The target is a bacteriophage protein from Burkholderia, or possibly one domain of it. Its site is a largely helical surface that mixes nonpolar, polar and charged side chains.

Target sequence: MSKFRLPNEVTMIAMCAADQFAQLEALFDAVRSHLPEGSYERSLVDMGQGVASRYSAEMRRTAMPEVRHV

Starting minibinder, 81 residues: EEEEEEEEEEEEEEEEENPVEKLDDKQERLKKLAAIAIVKILKKLKDGDPDEEELAEIVKKLLRLLRKLAKLYLKMIKKAA

The predicted pose of the binder on its target:
């Protein structure tokens, strides 16, 4: 590539965020696997895992090189 | 648009640091705090200590941290757009 093109700042930031939320999702999953099914604590952790998963997916969508407007 | 900026449009203190780098540092701290909280939960489960109210408090704190991280990243993305 003779003409260097820097990645868009939005893309860089969004990819970083997606990775961090995915790491948190994996940590929630680890905690969840240690909790009995149907317990209150497992439900809270499952909710946290879902929130992290949605944030990760949303950030990954924002990182795509299509239109990324405010 | 404000690439290489030392300070954002908001008048922050003059730390002689890149505002984006400052946000990265804050975001990294929040991620570390969340990881520490999760490790605490795992430790309590391994010790066989059924302290449900403490576990619930830690999980609620993690949810709060997730929200703060999302807000921080959205602000960074908005400034970069």
């Amino acid at each position: 590539m003779s003409k260097f093109r820097l990645p868009n700042e939005v893309t860089m930031i969004a990819m970083c965020a997606a990775d961090q939320f995915a790491q948190l999702e994996a940590l929630f999953d680890a905690v969840r696997s240690h909790l009995p099914e149907g317990s209150y604590e497992r439900s809270l952790v499952d909710m946290g895992q879902g929130v992290a998963s949605r944030y990760s997916a949303e950030m990954r969508r924002t990182a795509m090189p299509e239109v990324r407007h405010v | 648009e404000e690439e290489e900026e030392e300070e954002e449009e908001e008048e922050e203190e003059e730390e002689e640091e890149n505002p984006v780098e400052k946000l990265d540092d804050k975001q990294e701290r929040l991620k570390k705090l969340a990881a520490i909280a999760i490790v605490k939960i795992l430790k309590k489960l391994k010790d066989g200590d059924p302290d449900e109210e403490e576990l619930a408090e830690i999980v609620k704190k993690l949810l709060r941290l997730l929200r703060k991280l999302a807000k921080l990243y959205l602000k960074m993305i908005k400034k970069a757009a």

All structures and outcomes here are computed predictions, and real binding may differ. Each variant is made from, and compared with, the best design so far, called the incumbent. Replacements are always in the binder, which starts with no reliable placement on the target.

What happens on changing loop glutamate 17 to leucine? The replacement is predicted to make no real difference. The binder still has no settled position, and the starting design remains the incumbent.

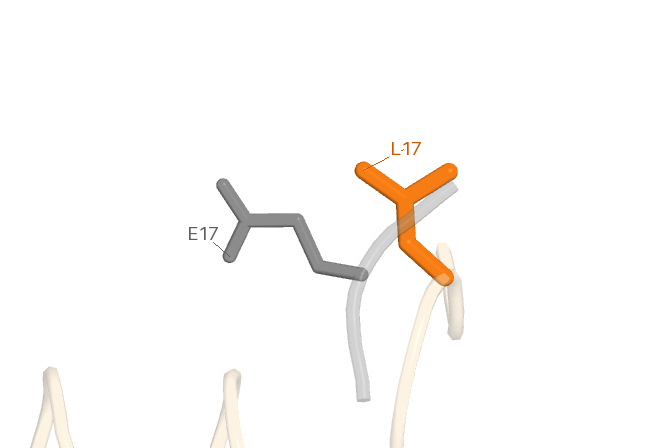
Glutamate 17 to leucine, with no target residue near enough to draw; close-ups show old side chains in gray, new ones in orange and target residues in blue. Here and below, any dashes link polar atoms that lie close in one sampled model; the discussion ignores those that don't recur across predictions.

What about valine 59 to alanine, in the second helix of this unplaced binder? The result is a large predicted gain, and the variant becomes the incumbent. The binder now takes a definite position, with Ala59 just grazing the target's Phe28 and Val45. Branched valine may have been too bulky to let the helices approach.

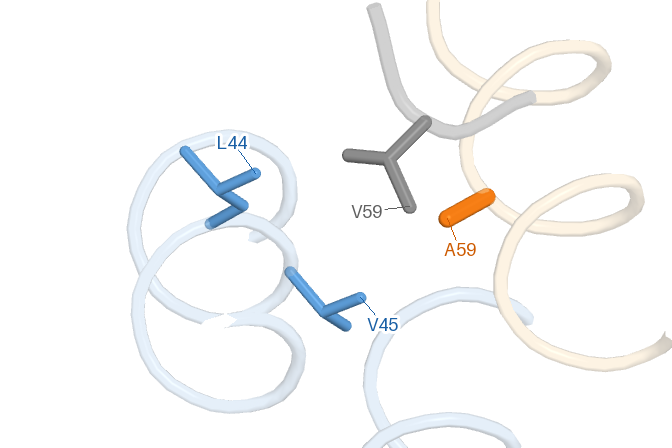
Valine 59 to alanine, with target Leu44 and Val45.

In the first helix, binder Ile38 rests against target Gln23, Leu24 and Leu27. How does isoleucine 38 to valine fare? It is predicted to be harmless, but is not kept. Val38 reaches only Leu27, and binder Leu45 leaves target Val31, so the lost contacts seem dispensable.

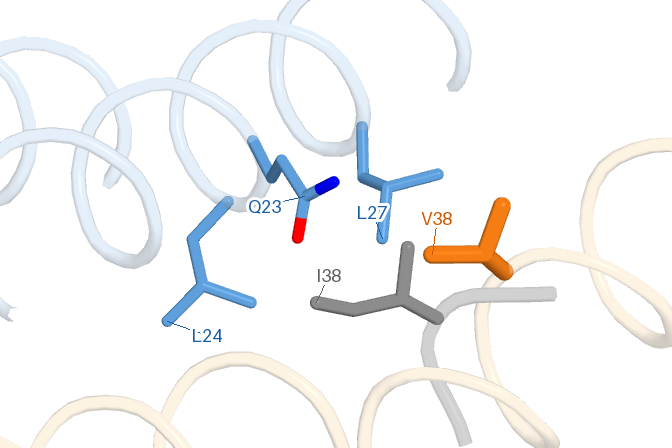
Isoleucine 38 to valine, with target Gln23, Leu24 and Leu27.

What follows from alanine 34 to lysine, where the first helix only brushes target Gln20? This variant comes out ahead in the prediction and takes over as incumbent. Lys34 hydrogen-bonds to target Gln20 and Gln23 and lies against Gln20 and Leu24, while binder Lys31 also meets Gln20. A long carbon chain tipped with an amine probably suits this mix of leucine and amides. That apparently outweighs losing binder Tyr73's hydrogen bond to Gln20, and the contacts of binder Ile38 and Leu69 with target Leu24 and Phe21, respectively.

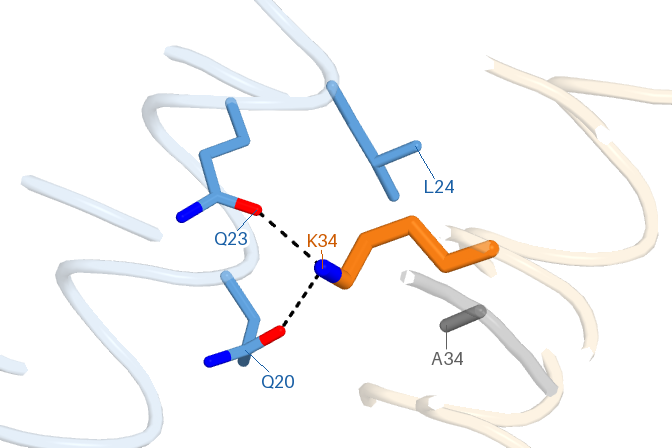
Alanine 34 to lysine, with target Gln20, Gln23 and Leu24.

Does glutamate 16 to aspartate matter, at a loop position with no lasting target contact? The prediction is essentially unchanged, and the incumbent stays. Asp16 keeps the charge and likewise finds no partner.

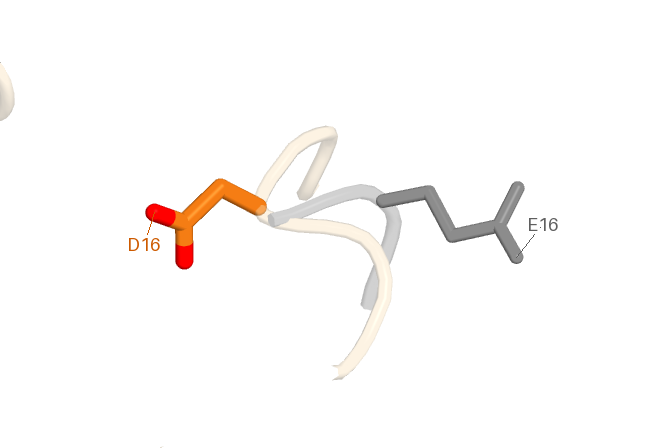
Glutamate 16 to aspartate, with no target residue close enough to show.

Binder Glu9 is another loop residue without a steady partner. What does glutamate 9 to leucine do? It comes out level in the prediction and is set aside. Leu9 does not engage the target either, which likely explains why its chemistry matters little.

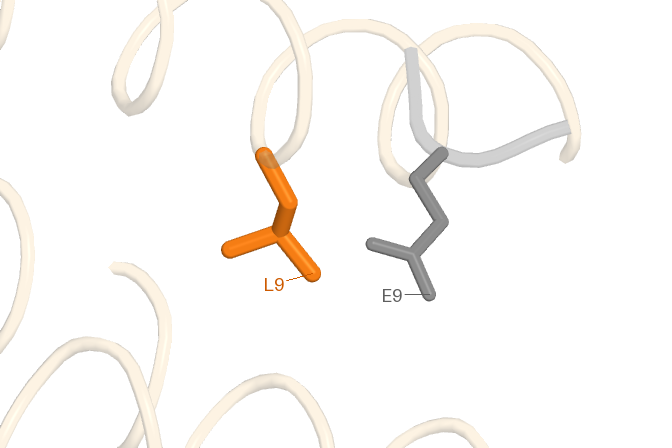
Glutamate 9 to leucine, with the old binder overlaid on the new pose and no target residue in drawing range.

Near the end of the second helix, binder Ala80 touches target Glu9. What comes of alanine 80 to valine? There is neither a predicted gain nor a loss, so alanine stays. Val80 instead meets target Val10 and Ile13, and binder Glu52 meets target Glu41, without evident net benefit.

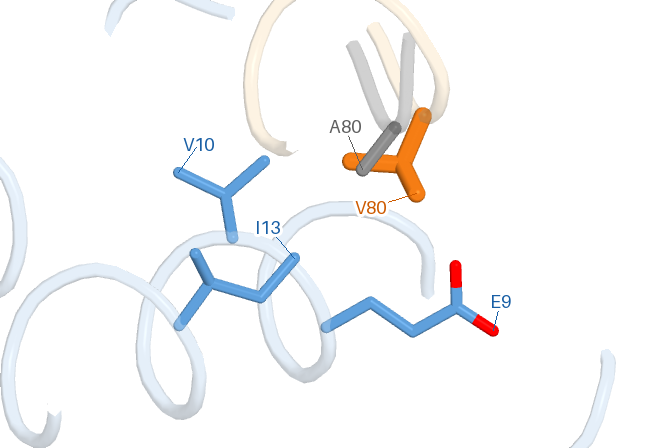
Alanine 80 to valine, with target Glu9, Val10 and Ile13.

How does leucine 62 to phenylalanine turn out, where the second helix presses on target Leu27 and Phe28? The variant is predicted to bind worse and is dropped. Phe62 keeps both partners, and binder Glu52 again reaches target Glu41. The contacts do not explain the loss, though the rigid ring may fit less comfortably.

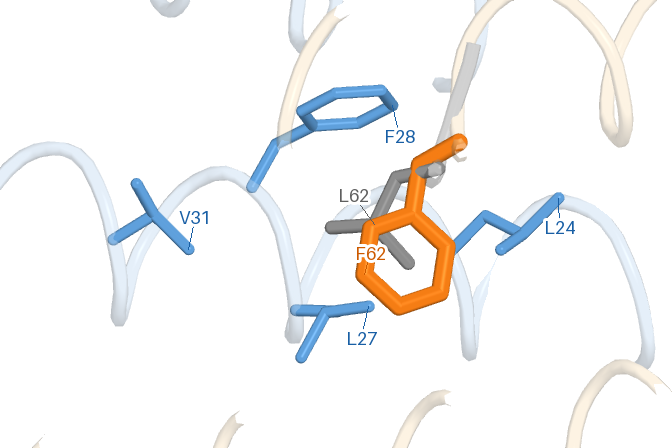
Leucine 62 to phenylalanine, with target Leu24, Leu27, Phe28 and Val31.

Binder Ala59 lightly touches target Phe28 and Val45. What is the effect of alanine 59 to aspartate? It brings a large predicted loss, and alanine is retained. The binder no longer has a reliable placement. Burying a carboxylate against nonpolar groups is costly, and together with the valine result this suggests a need for something both small and uncharged.

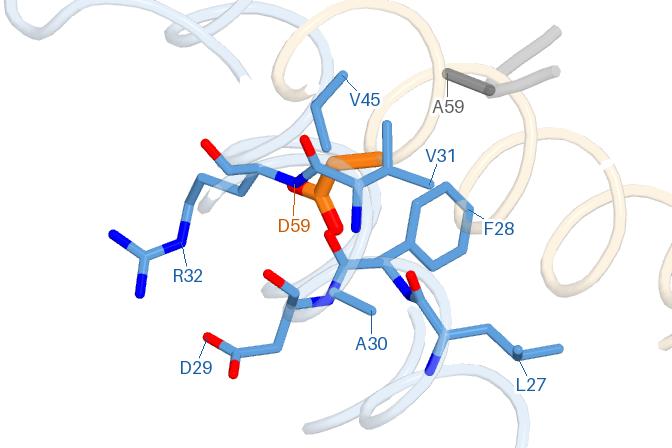
Alanine 59 to aspartate, overlaid on the earlier design's pose, with target Leu27 through Arg32 and Val45.

What about lysine 34 to arginine, given lysine's hydrogen bonds to target Gln20 and Gln23 and its contact with Leu24? The replacement is predicted to diminish binding, so lysine stays. Arg34 bonds to both glutamines but leaves Leu24, and binder Lys31 leaves Gln20, although binder Leu69 gains target Phe21 and Leu24. Lysine's advantage may therefore lie in its fit as well as its hydrogen bonds.

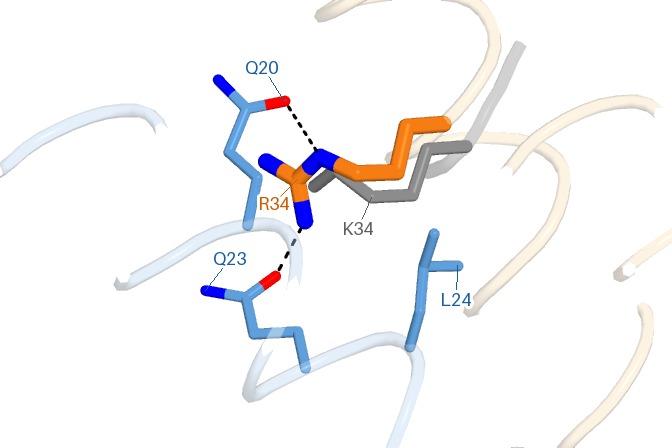
Lysine 34 to arginine, with target Gln20, Gln23 and Leu24.

Binder Leu45, in the first helix, sits against target Ala30 and His34. How does leucine 45 to arginine compare? It comes out behind in the prediction and is discarded. Arg45 holds no steady contact, and the helix's other contacts shift. Despite some new packing, binder Lys31 and Lys34 lose, respectively, a contact and a hydrogen bond with target Gln20, and binder Ile38 leaves target Leu27. Leucine probably helps seat this helix.

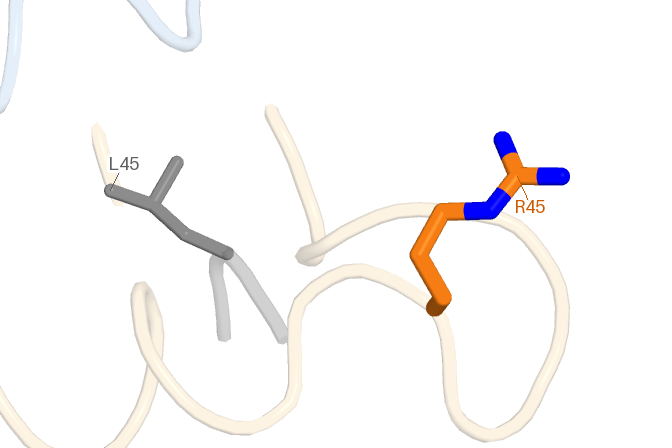
Leucine 45 to arginine, with the old binder overlaid on the new pose and no target residue near enough to draw.

What does methionine 76 to glutamine do where the second helix meets target Ile13? It is predicted to be harmful, and the incumbent stands. Gln76 still touches Ile13, and binder Leu69 gains target Leu24, but a polar amide is presumably a poorer neighbor for isoleucine.

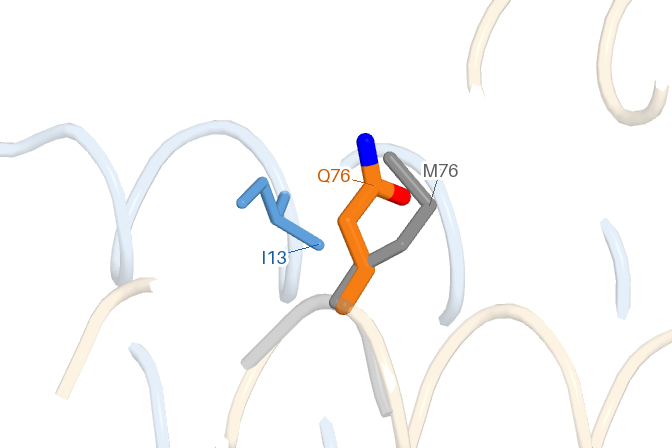
Methionine 76 to glutamine, with target Ile13.

Back beside target Ala30 and His34, what happens with leucine 45 to glutamine? A predicted loss leaves leucine in place. Gln45 keeps only His34, and the first helix gains some contacts while giving up the same ones with target Gln20 and Leu27 as it does with arginine. Since a neutral polar residue also falls short, the likely problem is the missing nonpolar packing.

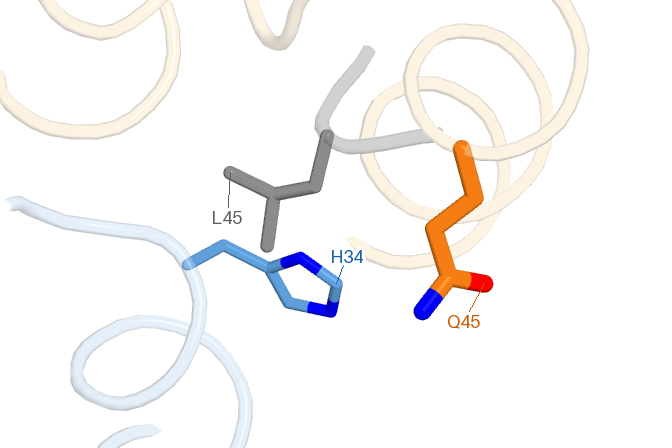
Leucine 45 to glutamine, with target His34 and the old binder overlaid on the new pose.

Along the binder's second helix, Ala56 grazes target Glu41, Ala70 touches target Phe21 and Tyr55, and Ala80 touches target Glu9. What results from combining alanine 56 to valine, alanine 70 to tyrosine and alanine 80 to valine? The variant is predicted to bind better, and all three replacements pass into the new incumbent.

Val56 settles against Glu41. Tyr70 keeps its partners, adds target Glu58 and Met59, and hydrogen-bonds to Glu58. Val80 spans target Glu9, Val10 and Ile13. Elsewhere in the binder, Glu52 meets target Glu41 and Ala59 sits more snugly on target Phe28 and Val45, while Leu63 leaves Phe28. The larger side chains plausibly fill unused space, but none can be credited individually, and Val80 alone is neutral in the earlier prediction.

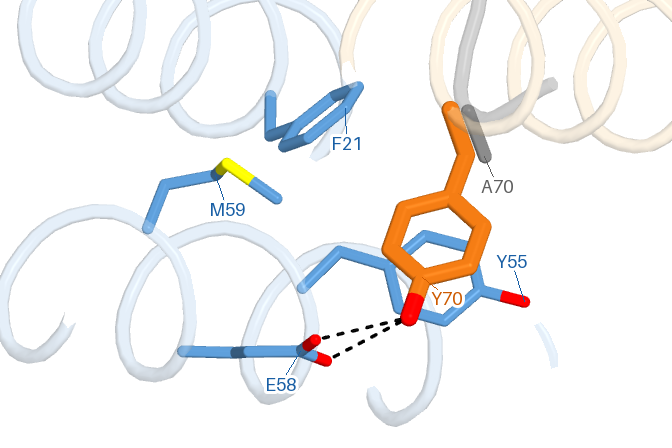
Alanine 70 to tyrosine, with target Phe21, Tyr55, Glu58 and Met59.

Binder Leu66, in the second helix, nestles among target Phe21, Leu24, Val51, Ala52 and Tyr55. How does leucine 66 to tryptophan fare? It comes out far behind in the prediction and is not kept. Trp66 retains all of these except Ala52. Binder Leu74 gains target Met59, but binder Lys31, Lys34 and Leu42 lose target Gln20, Leu24 and Leu27, respectively. The bulky indole may overfill the pocket and disturb the neighboring helix.

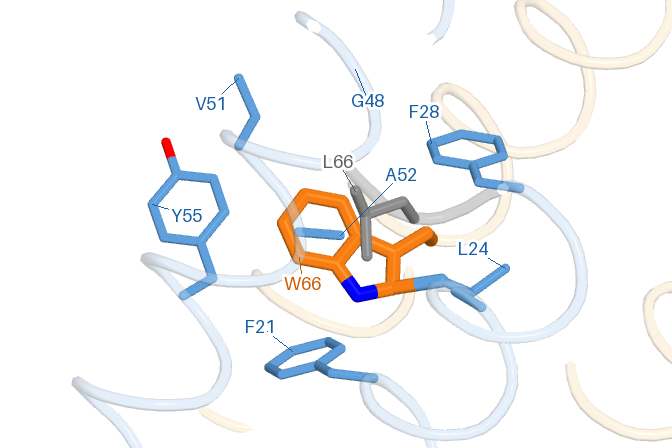
Leucine 66 to tryptophan, with target Phe21, Leu24, Phe28, Gly48, Val51, Ala52 and Tyr55.

What is the joint effect of glutamate 11 to proline in the loop, with leucine 45 to isoleucine and lysine 46 to serine in the first helix? Of the old residues, only Leu45 steadily touches the target, at Ala30 and His34. The combination is predicted to diminish binding, so the incumbent holds. Ile45 keeps both partners, Pro11 and Ser46 have none, and binder Leu42 loses target Leu27. Isoleucine's different branching or serine's weaker helix preference could contribute, but the effects of the three replacements cannot be separated.

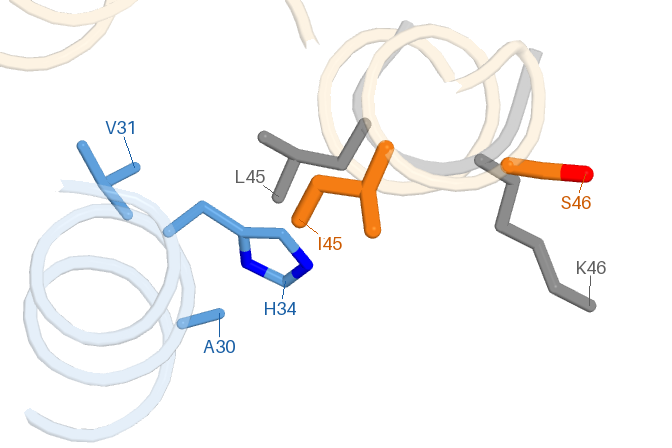
Leucine 45 to isoleucine and lysine 46 to serine, with target Ala30, Val31 and His34.

The best design overall carries Lys34, Val56, Ala59, Tyr70 and Val80. It is predicted to bind far better than the start, with a confidently modelled interface.

Final sequence: EEEEEEEEEEEEEEEEENPVEKLDDKQERLKKLKAIAIVKILKKLKDGDPDEEELVEIAKKLLRLLRKLYKLYLKMIKKVA

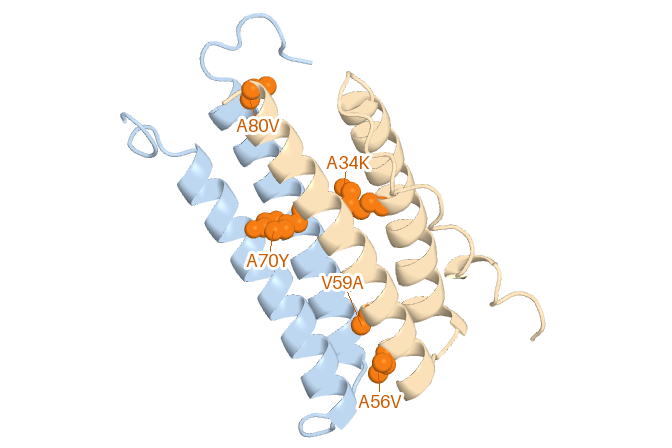
The final complex, with the target in pale blue, the binder in pale orange and side chains that differ from the start as orange spheres.

Against this target, the predictions favor two helices presenting a mostly nonpolar face of carefully matched side chains. On the binder's second helix, that means a small alanine at 59 facing target Phe28 and Val45, leucines at 62 and 66, and a nonpolar methionine at 76 beside target Ile13. Val56, Tyr70 and Val80 are favored as a group. On the first helix, the predictions prefer lysine at 34, bridging target Gln20, Gln23 and Leu24, and leucine at 45 against target Ala30 and His34. The single loop replacements tried matter little. The choices to avoid, by these predictions, are branching or negative charge at 59, bulky rings at 62 and 66, arginine at 34, and polar side chains at 45 and 76.